Side-chain changes in a minibinder against succinate dehydrogenase assembly factor 3

A glutamine near the amino terminus stood out in this helical site on Paramecium succinate dehydrogenase assembly factor 3, because the starting binder surrounded it with both hydrogen-bonding and nonpolar side chains. All structures and outcomes here were computed rather than measured, so each verdict on binding was a prediction drawn from a modelled interface.

Target sequence: MDQLKGIGMQVFYTILKQHRRKLRPEMRILGDAYVKEEFRQAHQKANQEQYIEFLKRWAIYIEELDKSKQIGRDLTSEEKALLNEDQIDNLAKLKEFSKQQKSE

Starting binder, 82 residues: SSVAKEVEEVIKNISEKSLEEVFKEIEEILEKLKGMPAIYNTFAPQFQGLANIYKYGKEDKLVKVLIKIVLKNLLKSIRKAQ

The predicted pose of the binder on its target:
């Protein structure tokens, strides 16, 4: 798990760097806040297999960000769609909470 | 430096190489980085983690993307130390 967290920090740092390089300030603030929360939840709740899939999904997002060299822009439709996929992963985590609430 | 050039070459050709070949070349690079302990100690565990991810994902294109991210950061660290 510590080896995965090291890789995760490199991915996280790369996302924040790309947000600073490519996104206009308001979009950067929103994107950074979203990514920070996603990584916080993954570090707290994900098991090893879930964390590997989490990292692979963010790798796709980074590849999409790299396609455009334009700076000072909004996220593209493709990039926004990839963030929505991460929300699907959050919904799977919410289903785990629903099971936990039912047992309480 | 020769190590930085080797890292650049792995990044450049990663899409055309097997993951086994990529990890072999990374091991050779890490051996040379033992002379730079701060860099070695930071990156060697991360590449071990990537090798473990490869065992789970087997021939997944996305593992190469993750490797490339870590290699680019390694390259930056090597250049800063020089």
């Amino acid at each position: 798990m510590d080896q995965l967290k090291g890789i995760g920090m490199q991915v996280f740092y790369t996302i924040l760097k790309q947000h600073r390089r490519k996104l206009r300030p308001e979009m950067r603030i929103l994107g950074d806040a979203y990514v920070k929360e996603e990584f916080r939840q993954a570090h707290q709740k994900a098991n090893q297999e879930q964390y590997i899939e989490f990292l692979k999904r963010w790798a796709i997002y980074i590849e999409e960000l790299d396609k455009s060299k334009q700076i000072g822009r909004d996220l593209t439709s493709e990039e926004k769609a990839l963030l929505n996929e991460d929300q699907i992963d959050n919904l799977a985590k919410l289903k785990e909470f629903s099971k936990q609430q039912k047992s309480e | 430096s020769s190590v930085a050039k080797e890292v650049e070459e792995v990044i450049k050709n990663i899409s055309e190489k097997s993951l086994e070949e990529v990890f072999k070349e990374i091991e050779e690079i890490l051996e040379k980085l033992k002379g730079m302990p701060a860099i070695y100690n930071t990156f060697a565990p991360q590449f071990q983690g990537l090798a473990n991810i490869y065992k789970y994902g087997k021939e997944d294109k996305l593992v190469k993307v993750l490797i490339k991210i870590v290699l680019k950061n390694l390259l930056k660290s090597i250049r800063k130390a020089q």

That glutamine was Gln10. The binder's third helix lay against it and against target Gln3, Leu4, Gly6, Ile7, Gln48 and Ile52. The fourth helix also met Gln10, along with Val11 and the target stretch from Leu55 to Glu63. Each mutant was made from, and compared with, the best design so far, called the incumbent.

1. The L50E mutant underperformed the starting design in silico. Binder Leu50, on the third helix, had rested against target Ile7, and with glutamate there the complex could not be modelled reliably. Pressing a carboxylate against a hydrocarbon side chain probably cost it its surrounding water and offered nothing in return.

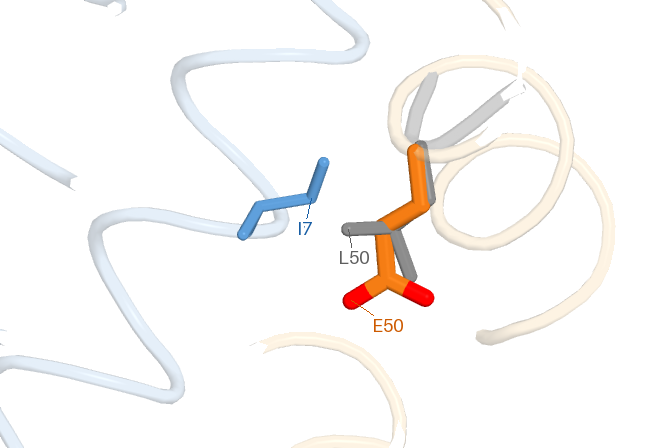
The L50E change beside target Ile7, with the old side chain in gray, the new one in orange and the target in blue. In every panel, a dashed line is a polar contact in that particular model; the text counts only contacts that most of the models share.

2. N73M, on the fourth helix, ran about level with the incumbent in silico and was not kept. Binder Asn73 had both touched and hydrogen-bonded to target Gln10, whereas methionine kept only the packing. Its larger nonpolar surface may have made up for the lost bond.

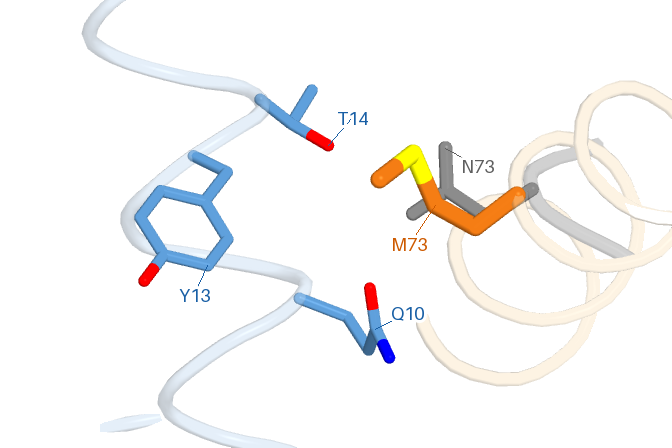
N73M with target Gln10, Tyr13 and Thr14.

3. With L66P, the binder underperformed by a wide margin in silico. Its Leu66 had sat against target Leu55 and Ala59, and the mutant found no dependable placement. Proline lacks the backbone amide hydrogen that a helix needs, so it probably distorted the fourth helix as well as removing a nonpolar contact.

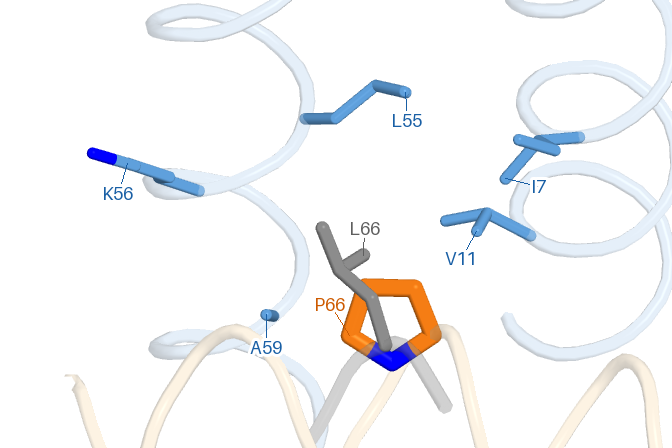
L66P among target Ile7, Val11, Leu55, Lys56 and Ala59.

4. Y56H and V70T together underperformed in silico. Binder Tyr56 had hydrogen-bonded to target Gln48 and leaned on Ile52, while binder Val70 had touched target Gln10. Histidine shortened one side chain and threonine made the other more polar, but the modelled complex was too uncertain to show which mattered.

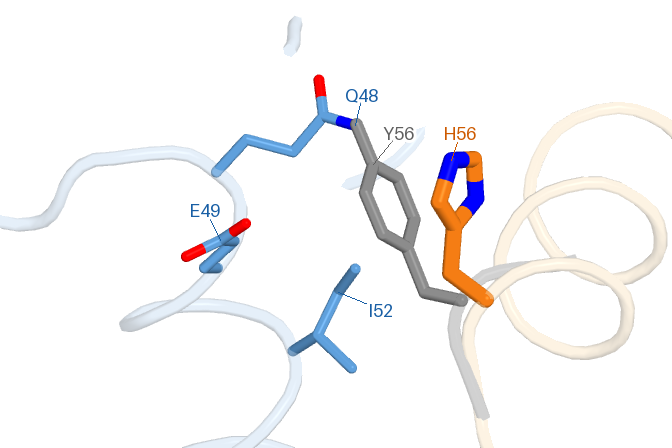
Y56H near target Gln48, Glu49 and Ile52.

5. The mutant combining Q46L and V65L far outperformed the starting design in silico and became the incumbent. On the third helix, Leu46 gave up glutamine's hydrogen bond to target Gln10 but still covered Gly6, Ile7 and Gln10. On the fourth, Leu65 kept valine's contacts with target Ala59 and Glu63 and also reached Ile60. Nearby, binder Ile69 traded target Gln10 for Thr14 and Ala59, and binder Asn73 lost its packing against Gln10 while gaining a hydrogen bond to Thr14. Better nonpolar fit was a plausible cause, though neither change could be credited alone.

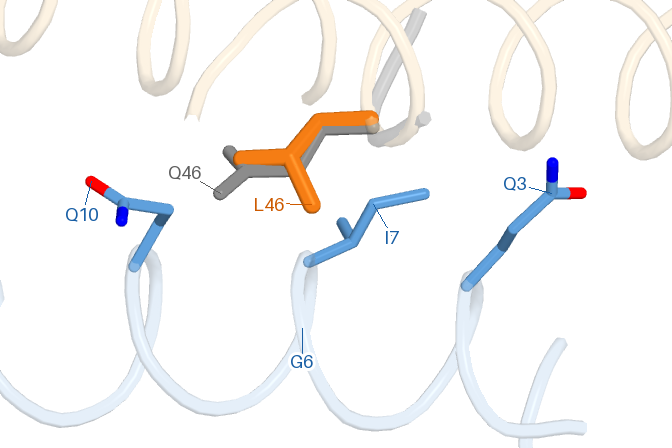
Q46L with target Gln3, Gly6, Ile7 and Gln10.

6. L46A paired with K76H underperformed the new incumbent heavily in silico. Binder Ala46 reached only target Ile7, letting go of Gly6 and Gln10. His76 made no lasting contact, where the binder's lysine had sat near the like charge of target Lys17. Elsewhere, binder Phe43 met target Gln10 and binder Tyr56 left target Ile52. Since easing a repulsion should have helped, the shrunken side chain at position 46 was the likelier cause.

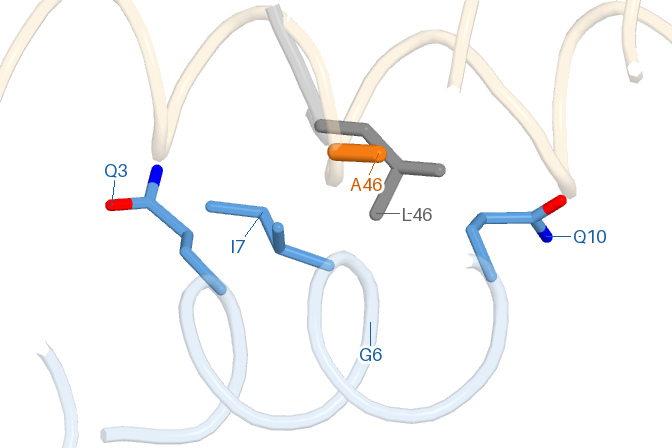
L46A with target Gln3, Gly6, Ile7 and Gln10.

7. A mutant carrying L62D and L66M, both on the fourth helix, underperformed in silico. Asp62 kept leucine's contact with target Lys56 but lost Ile60, while Met66 held target Leu55 and exchanged Ala59 for Lys56. Binder Tyr56 also slipped off target Ile52. Aspartate formed no salt bridge with the lysine, so it may have sacrificed nonpolar surface for little gain, although methionine could have contributed.

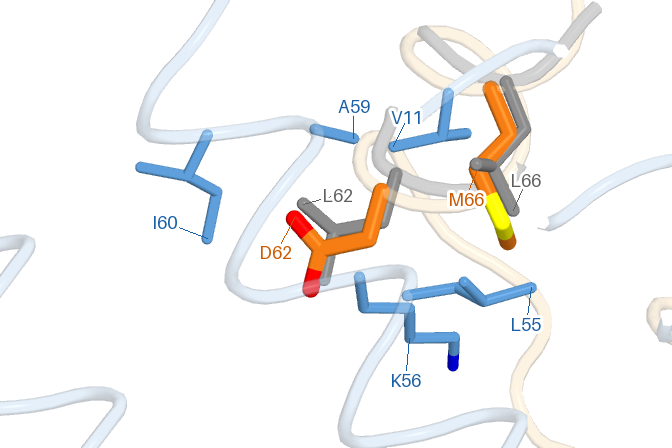
L62D and L66M facing target Val11, Leu55, Lys56, Ala59 and Ile60.

8. I53L with K76E outperformed the incumbent in silico, and both changes were carried forward. Leu53, on the third helix, touched target Leu4 and Ile52 as isoleucine had. Glu76 turned the repulsion with target Lys17 into a salt bridge, and binder Asn73 gained a hydrogen bond to the same lysine. Binder Lys58 engaged target Glu49 and Ile52, while binder Tyr56, Leu62 and Leu66 loosened from target Ile52, Ile60 and Leu55, respectively. The gain could have come from the charge reversal, the reshaped side chain or both.

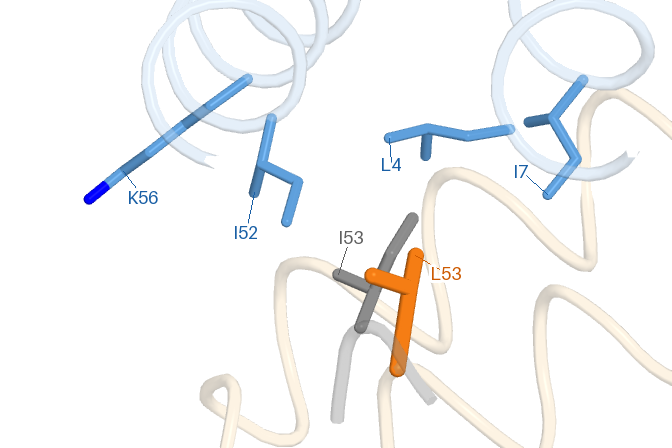
I53L among target Leu4, Ile7, Ile52 and Lys56.

9. E76N roughly matched the incumbent in silico, so Glu76 stayed. Asparagine only grazed target Lys17, and both the salt bridge and binder Asn73's hydrogen bond to that lysine disappeared. This suggested that any benefit from K76E had come more from removing a positive charge than from making an ion pair, which is often worth little on a wet surface.

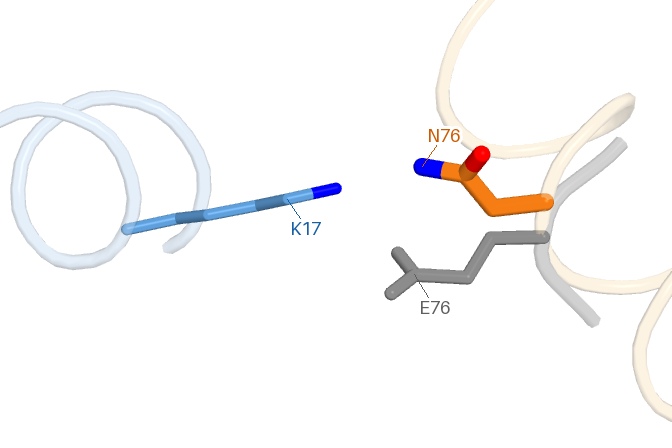
E76N beside target Lys17.

10. Lengthening two amide side chains, through N52Q and N73Q, gave a mutant that underperformed in silico. Binder Gln52 lost asparagine's hydrogen bond to target Gln3, which bonded to binder Gln48 instead. Gln73 still bonded to target Gln10 and Thr14 but no longer to Lys17 or the Gln10 backbone, and binder Ile69 lost Thr14. An extra methylene probably misplaced the amide at one or both positions.

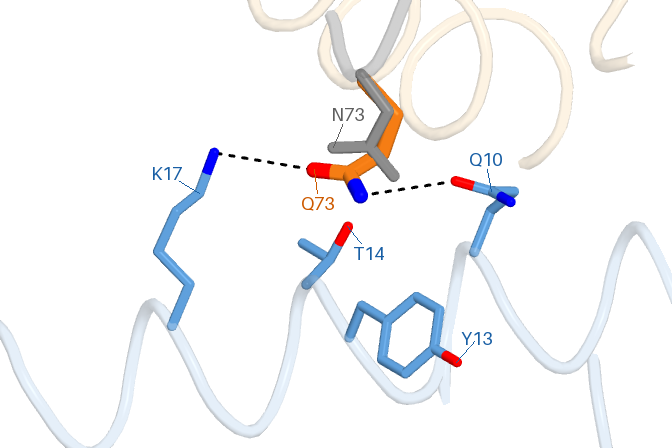
N73Q with target Gln10, Tyr13, Thr14 and Lys17.

11. The P45S and I69F mutant underperformed in silico. Binder position 45 only brushed target Gln3 with either residue. Ile69 had nestled among target Val11, Thr14, Ala59 and Ile62, but phenylalanine retained just Ala59 and Ile62. Binder Asn73 also lost its bond to Thr14, although binder Leu66 gained target Ile7. The flat ring seemed a poorer fit between the target's helices, though an effect of the serine could not be excluded.

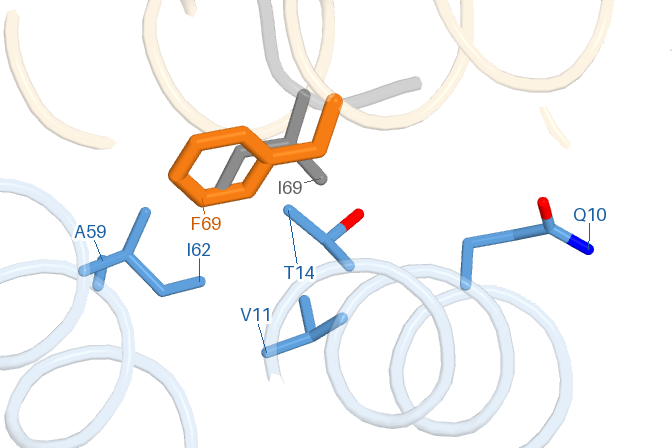
I69F among target Gln10, Val11, Thr14, Ala59 and Ile62.

12. On its own, Y56Q outperformed the incumbent in silico and was kept. By this stage binder Tyr56, on the third helix, made only glancing contact with target Gln48, and glutamine lay just as lightly against Gln48 and Ile52. The contacts did not explain the gain.

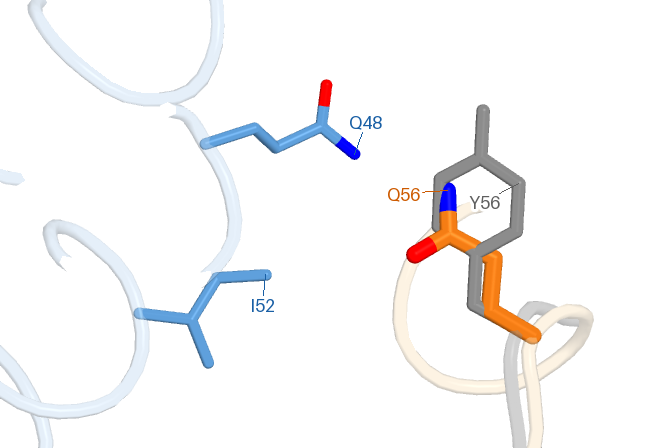
Y56Q near target Gln48 and Ile52.

13. Together, L50F and N52I underperformed in silico. Phe50 met target Ile7 as leucine had, but Ile52 could not keep the binder's hydrogen bond to target Gln3 and merely skimmed it and target Gln48. Binder Leu66 gained target Leu55 and Ala59, while binder Glu59 lost a salt bridge to target Lys56 and binder Asn73 its bond to the Gln10 backbone. Either the missing amide or the ring's bulk might have been responsible.

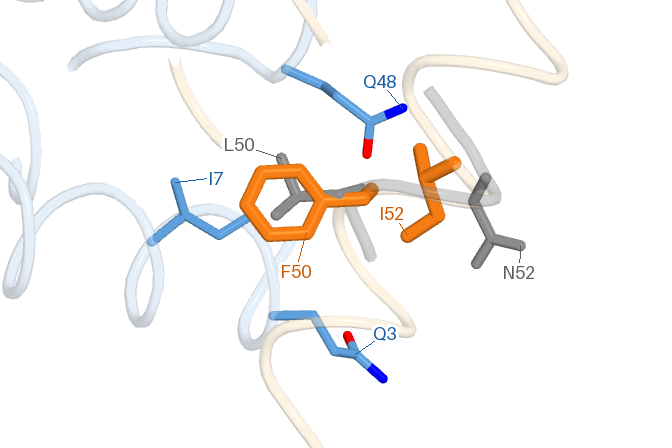
L50F and N52I with target Gln3, Ile7 and Gln48.

14. Combining L46G with L66D made the binder underperform severely in silico. Its Leu46 had covered target Gly6, Ile7 and Gln10, and its Leu66 had lain loosely beside target Ile7, Val11, Leu55 and Ala59. No trustworthy arrangement emerged for the mutant. Both changes were plausibly harmful, since glycine removed a side chain and tends to loosen helices, and aspartate brought charge into nonpolar surroundings.

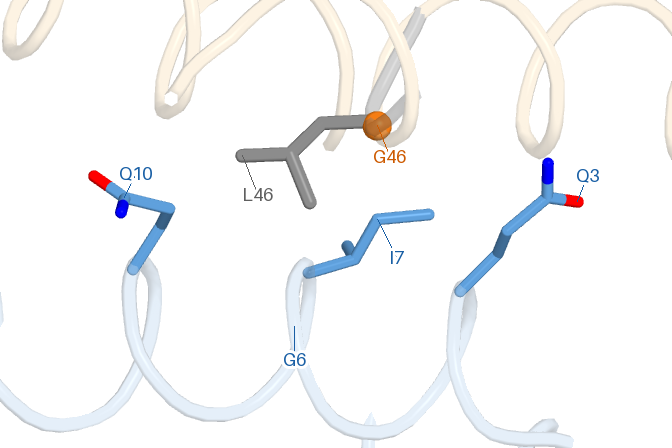
L46G laid onto the incumbent's pose, with target Gln3, Gly6, Ile7 and Gln10.

15. Q48S with L66K also underperformed greatly in silico. Binder Gln48 had rested on target Gln3, but the mutant's position was too uncertain for new contacts to be read. Positive and negative charges at binder position 66 had now each accompanied a large loss. Neither was tested alone, but the pattern suggested that even a light contact with this greasy patch needed to be nonpolar.

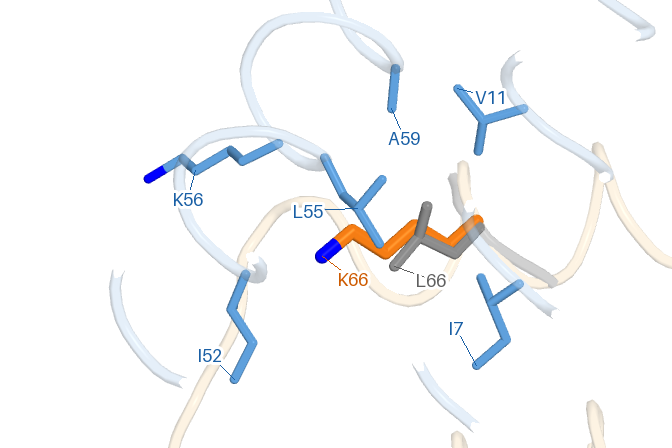
L66K laid onto the incumbent's pose, with target Ile7, Val11, Ile52, Leu55, Lys56 and Ala59.

16. The mutant bearing L46Q and L50F underperformed in silico. Gln46 still lay over target Gly6, Ile7 and Gln10, and Phe50 against Ile7, so the direct contacts offered little explanation. Farther off, binder Asp60 replaced Glu59 as the partner of target Lys56, binder Lys58 left target Ile52, and binder Leu62 and Leu66 regained target Ile60 and Leu55. Greater polarity at position 46 or bulk at position 50 may have shifted the fit.

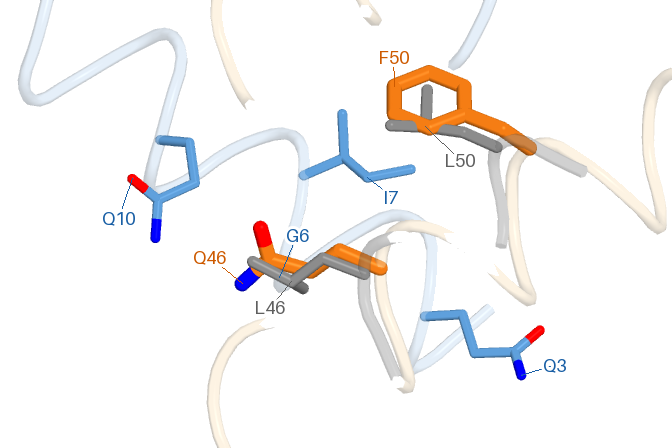
L46Q and L50F with target Gln3, Gly6, Ile7 and Gln10.

17. K58L, in the loop between the third and fourth helices, underperformed in silico. Lysine had paired its charged tip with target Glu49 while also lying against Ile52. Leucine preserved only the Ile52 contact, and a new hydrogen bond from binder Gln56 to target Gln48 did not make up the difference. Because this change came alone, it pointed to a useful role for the salt bridge.

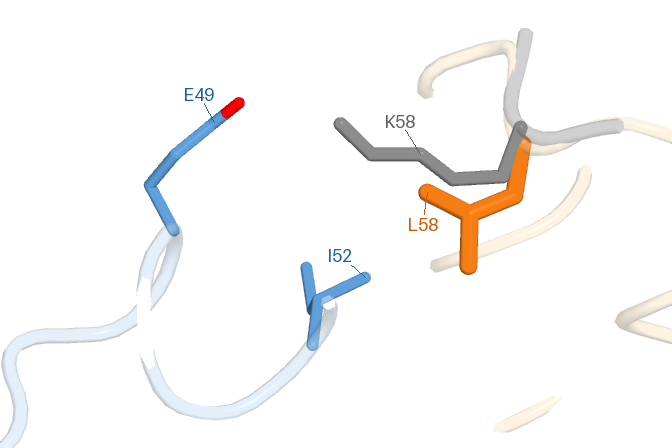
K58L beside target Glu49 and Ile52.

18. With K68N, the binder performed about as well as the incumbent in silico, and the change was not adopted. Lys68, on the fourth helix, had formed a salt bridge with target Glu63, whereas asparagine had no consistent partner. Binder Lys58 also lost touch with target Ile52. Both interactions appeared dispensable.

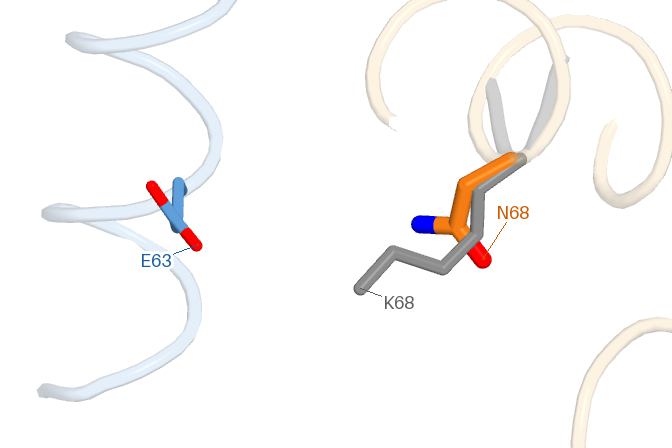
K68N beside target Glu63.

The best design overall was mutant 12, which carried Q46L, I53L, Y56Q, V65L and K76E. It far outperformed the starting design in silico, and its interface was predicted with confidence.

Final binder: SSVAKEVEEVIKNISEKSLEEVFKEIEEILEKLKGMPAIYNTFAPLFQGLANLYKQGKEDKLVKLLIKIVLKNLLESIRKAQ

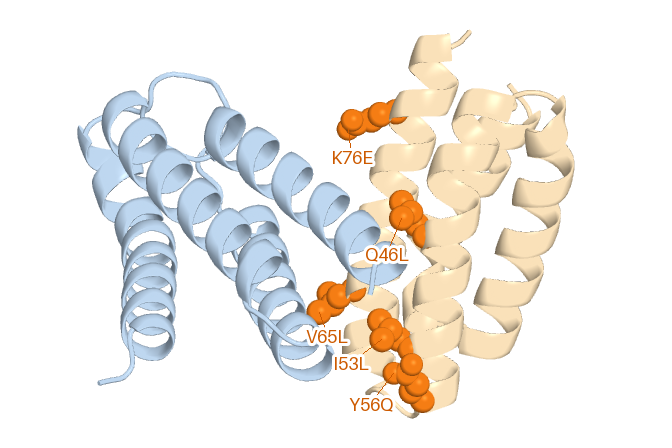
The whole final complex, with the target in pale blue, the binder in pale orange and the side chains that differ from the start as orange spheres.

The predictions favored an aliphatic core on the binder's third and fourth helices. Leucines at positions 46, 50 and 53 covered the target around Leu4, Gly6, Ile7 and Ile52. Leucines at 62, 65 and 66 faced the target helix bearing Lys56 and Ala59, and binder Ile69 spanned target Val11, Thr14, Ala59 and Ile62. Most of these positions were changed in pairs, so the pattern was better supported than any single assignment.

Around that core, the preferred design had asparagine at 52 for target Gln3, glutamine at 56 and lysine at 58 for target Glu49. Binder Asn73 bonded to target Gln10, Thr14 and Lys17, although methionine had served about as well in the starting design. Position 76 accepted glutamate or neutral asparagine opposite Lys17, and position 68 did not need its charge. The predictions argued against charge at 50 and proline at 66. Less directly, they argued against charge at 62 or 66, very small side chains at 46, aromatic rings at 50 or 69, and a positive side chain facing target Lys17.